# A nanobody against a Streptomyces DUF4232 protein

The target is a DUF4232 domain-containing protein from Streptomyces.

Target sequence: MPSPRGRQHADRRTTGPLPVTAMVGALLLTGAYTTGSTAESGGRESPAPTGATRGEPTADASAVRCTRDRLSLSVGRLSAGAGNRYLPLVFTNTGSESCSLRGHPGVTLLDASGERIGEPAEREGRVFPAVTLEPDASAYASLHTVADGVTDAPCQPPATTVQAYPPGSTWALRAPVRSFQVCGDVFEVSAVRPGEHP

Starting nanobody, numbered sequentially rather than by an antibody scheme: QVQLVESGGGLVQAGGSLRLSCAASGFNFSNHWMYWYRQAPGKEREWVAAILAVGDRTEYADSVKGRFTISRDNAKNTVYLQMNSLKPEDTAVYYCYVFVRDDYWGQGTQVTVSA

Here is the predicted structure of the unmutated complex.
Amino acid sequence: MPSPRGRQHADRRTTGPLPVTAMVGALLLTGAYTTGSTAESGGRESPAPTGATRGEPTADASAVRCTRDRLSLSVGRLSAGAGNRYLPLVFTNTGSESCSLRGHPGVTLLDASGERIGEPAEREGRVFPAVTLEPDASAYASLHTVADGVTDAPCQPPATTVQAYPPGSTWALRAPVRSFQVCGDVFEVSAVRPGEHP
Amino acid sequence: QVQLVESGGGLVQAGGSLRLSCAASGFNFSNHWMYWYRQAPGKEREWVAAILAVGDRTEYADSVKGRFTISRDNAKNTVYLQMNSLKPEDTAVYYCYVFVRDDYWGQGTQVTVSA
């Protein structure tokens, strides 16, 4: 004769939302100048004397962004120093045409059962110029955490898989990883740069 | 449509060898890590080995390193697992796996290693 024993719900919360006062600042520059430069349709300056052009921009002045069918993911070698640990995520163009990557990948870690470990990596640092990947070329982003004991927060379980959304993509790639552990509540990812490592 | 079909399982005595095959279709075979997983009775599924065409990369679980070899044939879209020096604890259903937008698992092939 089963007697199910539920845990009592804790206290309930009644929280009132705080009013948010929006400050709308309109900056009007009253120094309207009615005199524009005479627009002679002739360009006043001759073009730069150097004609080193790499072709004129199209509507998308860059190479097409890398797609799943031409991109693969792997992890590089873990490096550590001064209480920091870094792991390169390497994106390689496996297609026959150039493609580009720019920005931060979205990154999560998975355990041996395929379940997510902790929260996604936070973006660290600025965005670098787009990386144009020729066939077989690579770009990397660095994952960053700290060594055990650097903060009061403990280490998460070790990951066996990295799942990464290339910058600007709604699809992910996965790669195996050996013994990478997020520690100290520090899990960050850089924007992509050329090459396979710093 | 992604499909993975394993074959090559069977019964073998301890110390013996088997070669598993996984025929893959429905995706760009060479761009994705292909994996072998296994599940022993009453245990959770565990990773065994993985392979990627780019850079000729392979990775192995510690429990099989040195005994198992993962390989592939891109012309046939097939991944292999050569299992040598088999032990009773290698007894499991072996699954081929890939992630292409979602998880895809083969039906599995039984490997039984008798003492």

All structures and outcomes here were computed by a prediction model, not measured, and real binding may differ.

## The loops facing Ser74, Arg174 and Pro176

The first design was R57L/F99Y. The binder's Arg57, in CDR2, hydrogen-bonded to the target's Ser74 and Val75 backbone, while Phe99, in CDR3, packed against the target's Ala172 and Arg174. Carrying both swaps, the binder was predicted to bind about as well as the start, which stayed in place. Leu57 only grazed Ser74, Tyr99 lay against Arg174, and the pose shifted. Gains and losses may have cancelled.

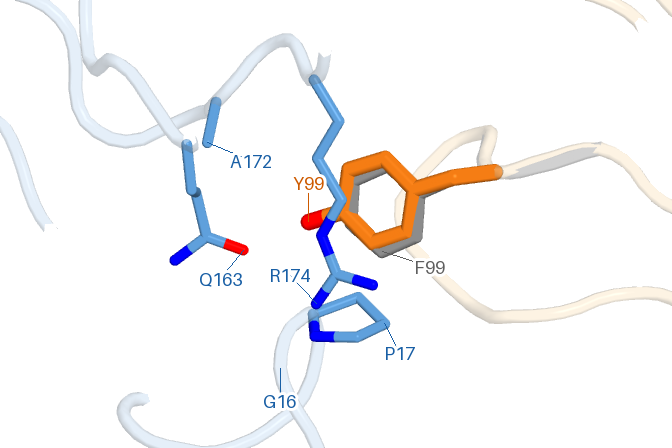
F99Y near the target's Ala172 and Arg174, with the old binder laid onto the new pose, the old side chain gray, the new one orange and target residues blue. Only one of the repeated predictions is pictured each time, with dashes for its possible hydrogen bonds; only those that persist from model to model count as bonds in the text.

Y35G/A50G changed two binder residues facing the target's Pro176: Tyr35 of CDR1 rested on it, and Ala50 of CDR2 brushed it. With these swaps, predicted binding fell sharply. No reliable pose emerged. Glycine has no side chain, so the pair probably removed the surface that cradled the proline.

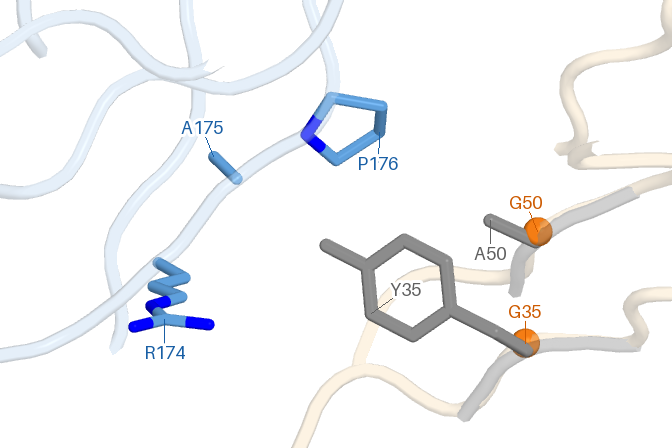
Y35G/A50G laid onto the earlier pose, beside the target's Arg174, Ala175 and Pro176.

G55L/F99Y paired the same CDR3 swap with one at the binder's Gly55, a CDR2 residue with no steady contact. There was reason to expect stronger binding, and this became the best design so far. In a shifted pose, Leu55 packed on the target's Thr92, Tyr99 on Arg174, and the binder's framework Trp47 reached Pro176. Leucine plausibly supplied a nonpolar surface that glycine lacked, though neither swap was tested alone. Both were carried forward.

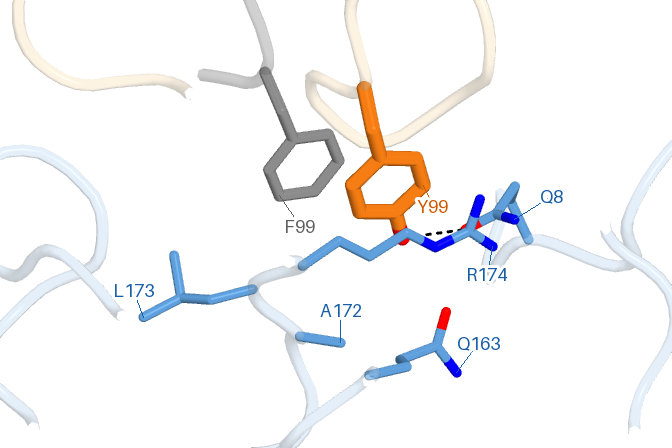
F99Y with the target's Ala172, Leu173 and Arg174.

Y35R/V54P replaced the binder's Tyr35, on the target's Pro176, and Val54, on the target's Thr94. The predicted effect was a much looser hold than that of the best design so far. The model could not settle on a complex. Arginine may be too polar a partner for Pro176, and proline may have distorted CDR2.

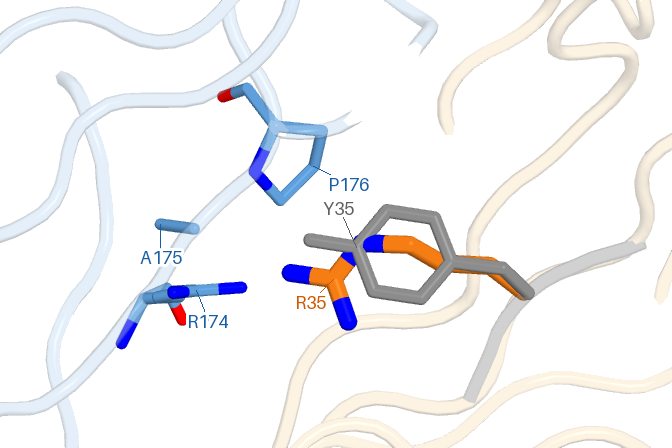
Y35R laid onto the earlier pose, near the target's Arg174 and Pro176.

## CDR2 and the strand around Ser72

In L52Y/R57A, the binder gave up Leu52, which lightly touched the target's Ser72 and Leu73, and Arg57, which bonded to the target's Val75 backbone. It was predicted to bind far worse, with no dependable pose. Tyrosine may have crowded the strand, and alanine's side chain cannot hydrogen-bond.

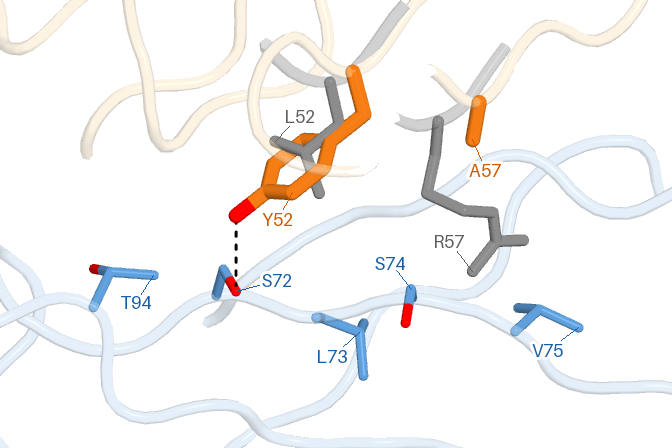
L52Y/R57A beside the target's Ser72, Leu73, Ser74 and Val75.

N28P/L52F changed the binder's Leu52 again, along with Asn28 in CDR1, which skimmed the target's Asp69. Expected binding dropped steeply, and the placement was again uncertain. An aromatic ring may not fit at 52, although proline could also have bent CDR1.

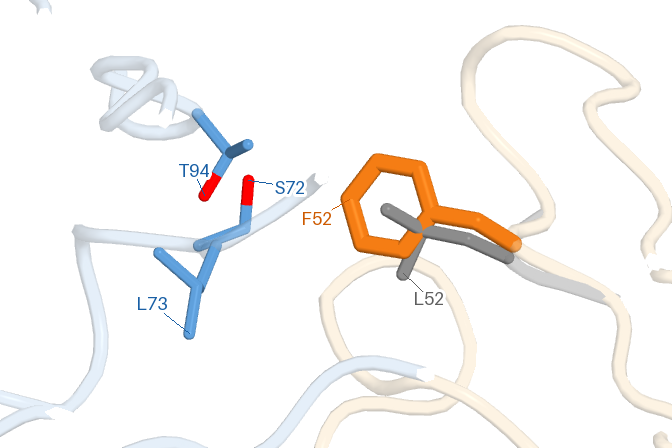
L52F near the target's Ser72, Leu73 and Thr94.

## Position 99 and the target's Arg174

R57L/Y99F swapped the binder's Arg57, bonded to the target's Val75 backbone, and Tyr99, resting on Arg174. The prediction pointed to much weaker binding. Leu57 just reached Ser74, while Phe99 packed on Ala172 and Arg174. The lost bond is an incomplete explanation, since R57L had been tolerated in the first design, alongside Tyr99 and Gly55.

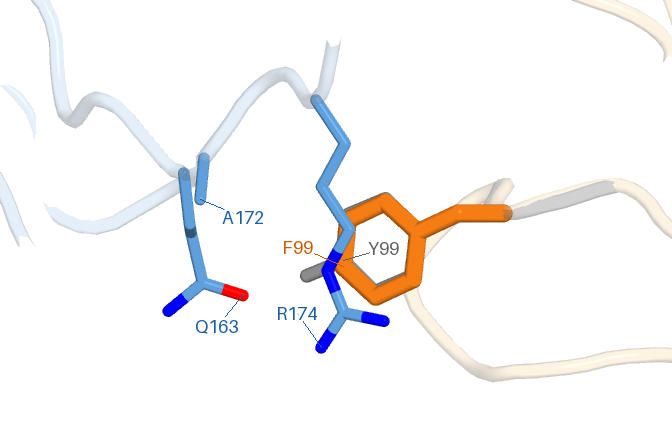
Y99F near the target's Ala172 and Arg174, with the old binder laid onto the new pose.

Y99R/D103E altered two CDR3 partners of the target's Arg174: Tyr99, which packed on it, and Asp103, which formed a salt bridge with it. The modelled hold became far looser. Glu103 kept the bridge, but in a shifted pose Arg99 put a positive charge next to Arg174. Repulsion was a likely contributor.

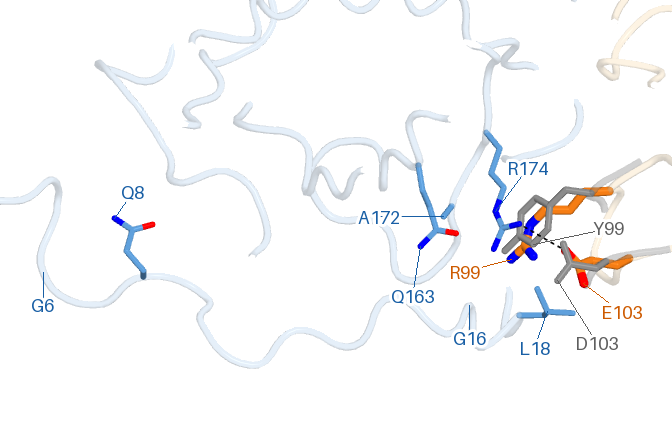
Y99R/D103E around the target's Gln163, Ala172 and Arg174.

R57V/Y99F returned to the binder's Arg57 and Tyr99, partners of the target's Val75 and Arg174. This binder was predicted to bind far worse. Val57 made no steady contact, Phe99 lay on Ala172 and Arg174, and the binder's Trp47 came off Pro176. Phenylalanine still packed, so tyrosine's hydroxyl or the arginine at 57 may have helped in ways the contacts only partly show.

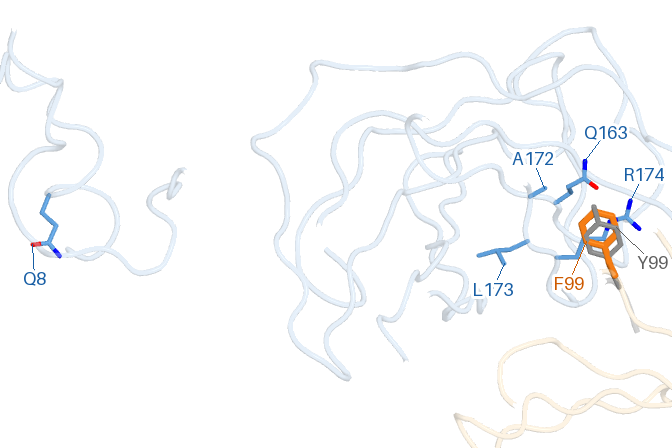
Y99F beside the target's Ala172, Leu173 and Arg174.

L52Q/Y99K replaced the binder's Leu52, at the edge of the target's Ser72 and Leu73, and Tyr99, on Arg174. Predicted binding went down heavily, and no convincing complex formed. Lysine may have repelled Arg174, while glutamine made position 52 polar.

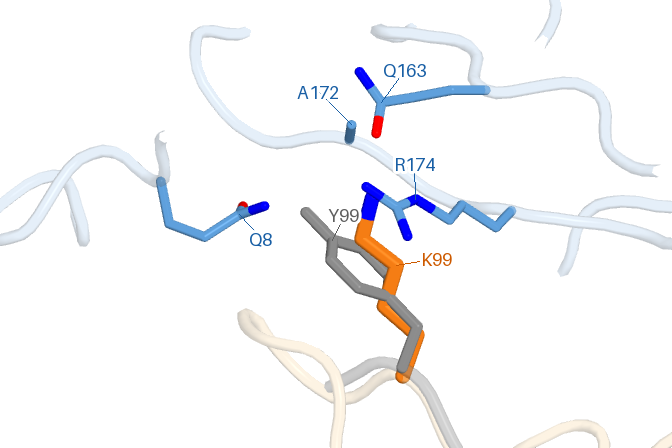
Y99K laid onto the earlier pose, near the target's Gln163 and Arg174.

L52I/Y99M tried nonpolar side chains at the same two binder positions. Weaker binding was expected, though the loss was less severe. The pose shifted, with Ile52 grazing the target's Ser72 and Met99 packing along Ala172, Leu173 and Arg174. Touching more residues was not enough; perhaps a flat ring suits arginine's flat charged group better than a flexible chain does.

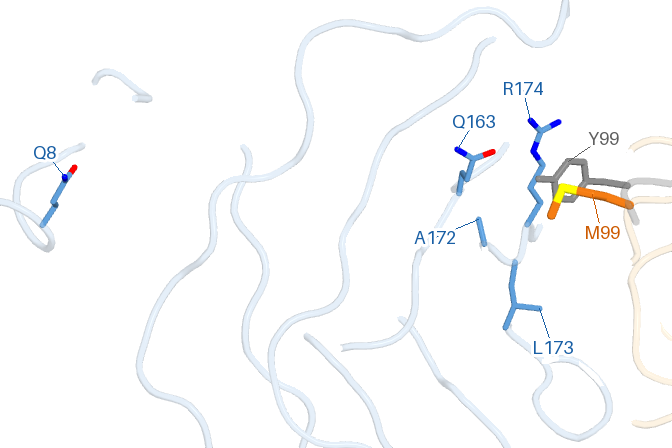
Y99M against the target's Ala172, Leu173 and Arg174.

D102K/D103I removed two acids from the binder's CDR3: Asp102, with no steady contact, and Asp103, salt-bridged to the target's Arg174. The computed grip loosened greatly. Lys102 found no lasting partner, and Ile103 hardly met Arg174. Losing the bridge was the likeliest cause, possibly worsened by the added positive charge.

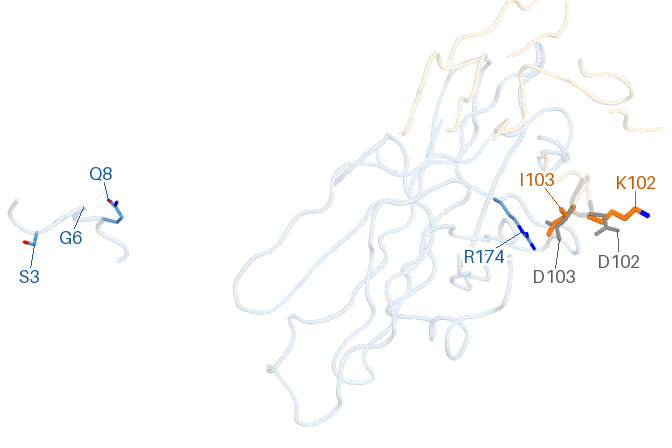
D102K/D103I near the target's Gln8 and Arg174.

L55S/Y99R changed the binder's Leu55, on the target's Thr92, and Tyr99, on Arg174. The binder was predicted to bind much more poorly and could not be placed reliably. Serine probably covered too little of Thr92, and arginine again risked a clash of like charges.

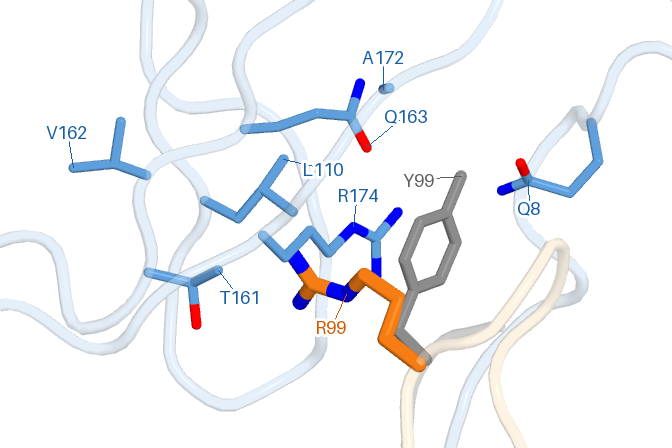
Y99R laid onto the earlier pose, beside the target's Gln163, Ala172 and Arg174.

## CDR1, CDR2 and the target's Thr92 and Thr94

N31D/D102L replaced the binder's free-standing Asp102 and its Asn31, which hydrogen-bonded to the target's Ser72, Thr94 and Asp69 backbone. Predicted binding stayed about level, and the swaps were not kept. Asp31 only brushed Ser72, and Leu102 made no steady contact. Those hydrogen bonds may have been worth little, as is common where water can replace them.

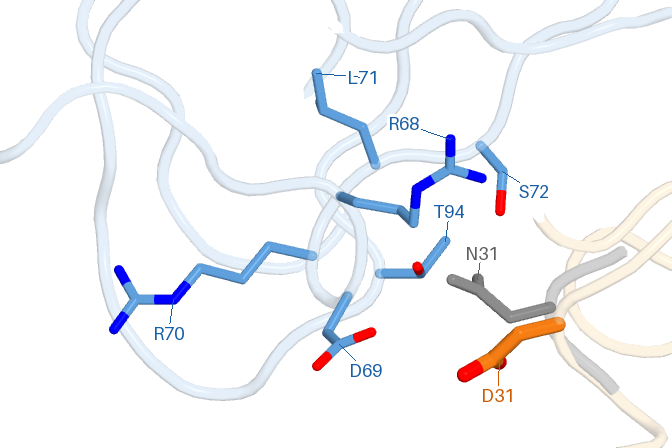
N31D among the target's Asp69, Ser72 and Thr94.

N31R/Y99D changed that same Asn31 together with the binder's Tyr99, on the target's Arg174. There was reason to expect far weaker binding. Arg31 bonded to the target's Ser72 and Thr94, but Asp99 scarcely reached Arg68 or Arg174. An opposite charge on so short a side chain apparently could not replace the ring, though Arg31 may share the blame.

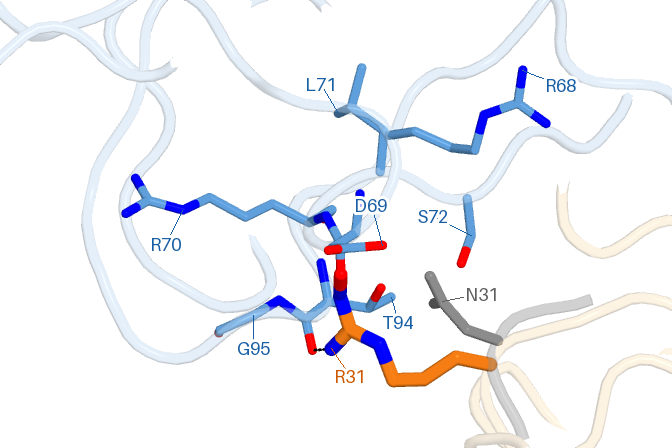
N31R near the target's Asp69, Ser72 and Thr94.

A50K/L55T swapped the binder's Ala50, just touching the target's Pro176, and Leu55, on Thr92. The predicted hold was much looser, with no trustworthy pose. Lysine may have been too long and charged for the spot beside Pro176, and threonine too short to stand in for leucine.

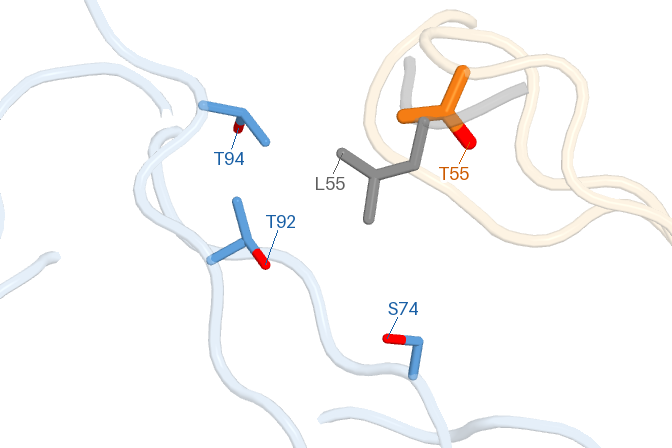
L55T laid onto the earlier pose, near the target's Ser74, Thr92 and Thr94.

## The stretch from Ala172 to Pro176

Y35W/E59V changed the binder's Tyr35 and, in CDR2, Glu59, both of which packed on the target's Pro176. Carrying them, the binder was predicted to bind far better, and it became the best design so far. Trp35 spread across Arg174, Ala175 and Pro176, while Val59 stayed on the proline. As the pose shifted, the binder's Trp47 packed on the target's Thr160 and bonded to its backbone, and Arg57 let go of Val75. A broader ring and one less charge probably suited the nonpolar proline, though their shares cannot be separated. Both swaps were kept.

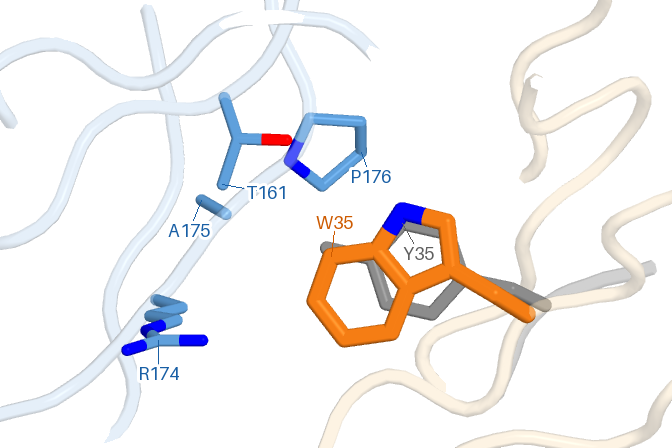
Y35W against the target's Arg174, Ala175 and Pro176.

L55E/Y99Q replaced the binder's Leu55, on the target's Thr92, and Tyr99, now on both Ala172 and Arg174. Predicted binding fell far below that of the best design so far. Glu55 bonded to the target's Ser74 and Gln99 to the Arg174 backbone, but the pose moved, and the binder's Tyr97 and Asp103 lost their links to Arg174. The new hydrogen bonds apparently could not repay those losses and the missing packing.

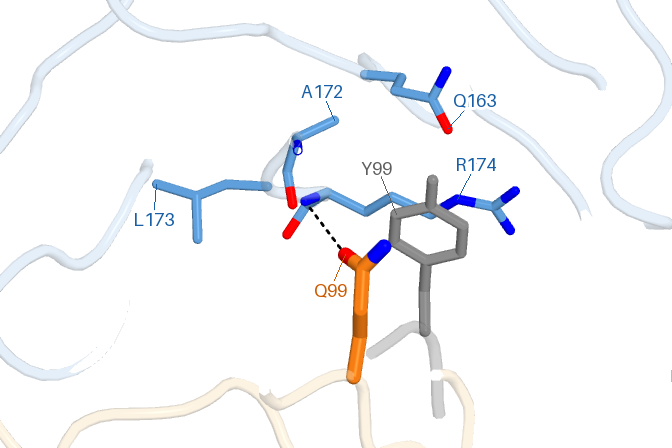
Y99Q beside the target's Ala172, Leu173 and Arg174.

## What this target wants

The best design overall carried Y35W/G55L/E59V/F99Y and was predicted to bind far better than the start, with a confidently modelled interface.

Final sequence: QVQLVESGGGLVQAGGSLRLSCAASGFNFSNHWMWWYRQAPGKEREWVAAILAVLDRTVYADSVKGRFTISRDNAKNTVYLQMNSLKPEDTAVYYCYVYVRDDYWGQGTQVTVSA

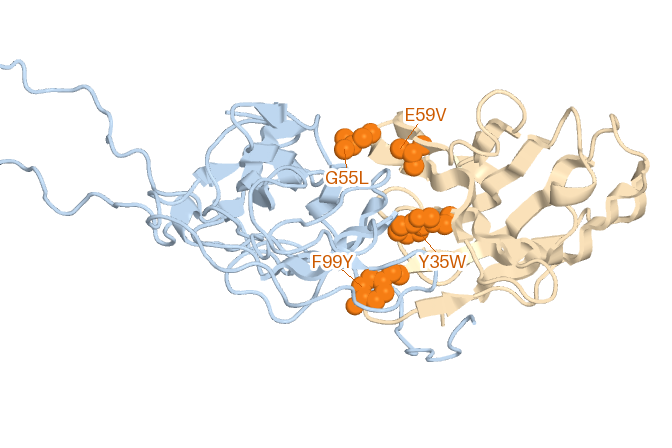
The final complex, with the target pale blue, the binder pale orange and side chains that differ from the start as orange spheres.

The predictions favor a nonpolar cradle for the target's Pro176, built from the binder's Trp33, Trp35, Trp47, a small Ala50 and Val59. Around the target's Arg174, they favor Tyr99 for packing, Tyr97 for a hydrogen bond and Asp103 for a salt bridge. On the CDR2 side, they favor Leu55 against the target's Thr92, with Leu52 left alone and Arg57 retained near Ser74. Binder positions 31 and 102 looked more forgiving.

Swaps always came in pairs, so each single preference is an inference. With that caution, the predictions argue against glycine or positive charges at binder positions 35 and 50, aromatic rings at 52, polar residues at 55, charged or non-aromatic residues at 99, and losing the acid at 103.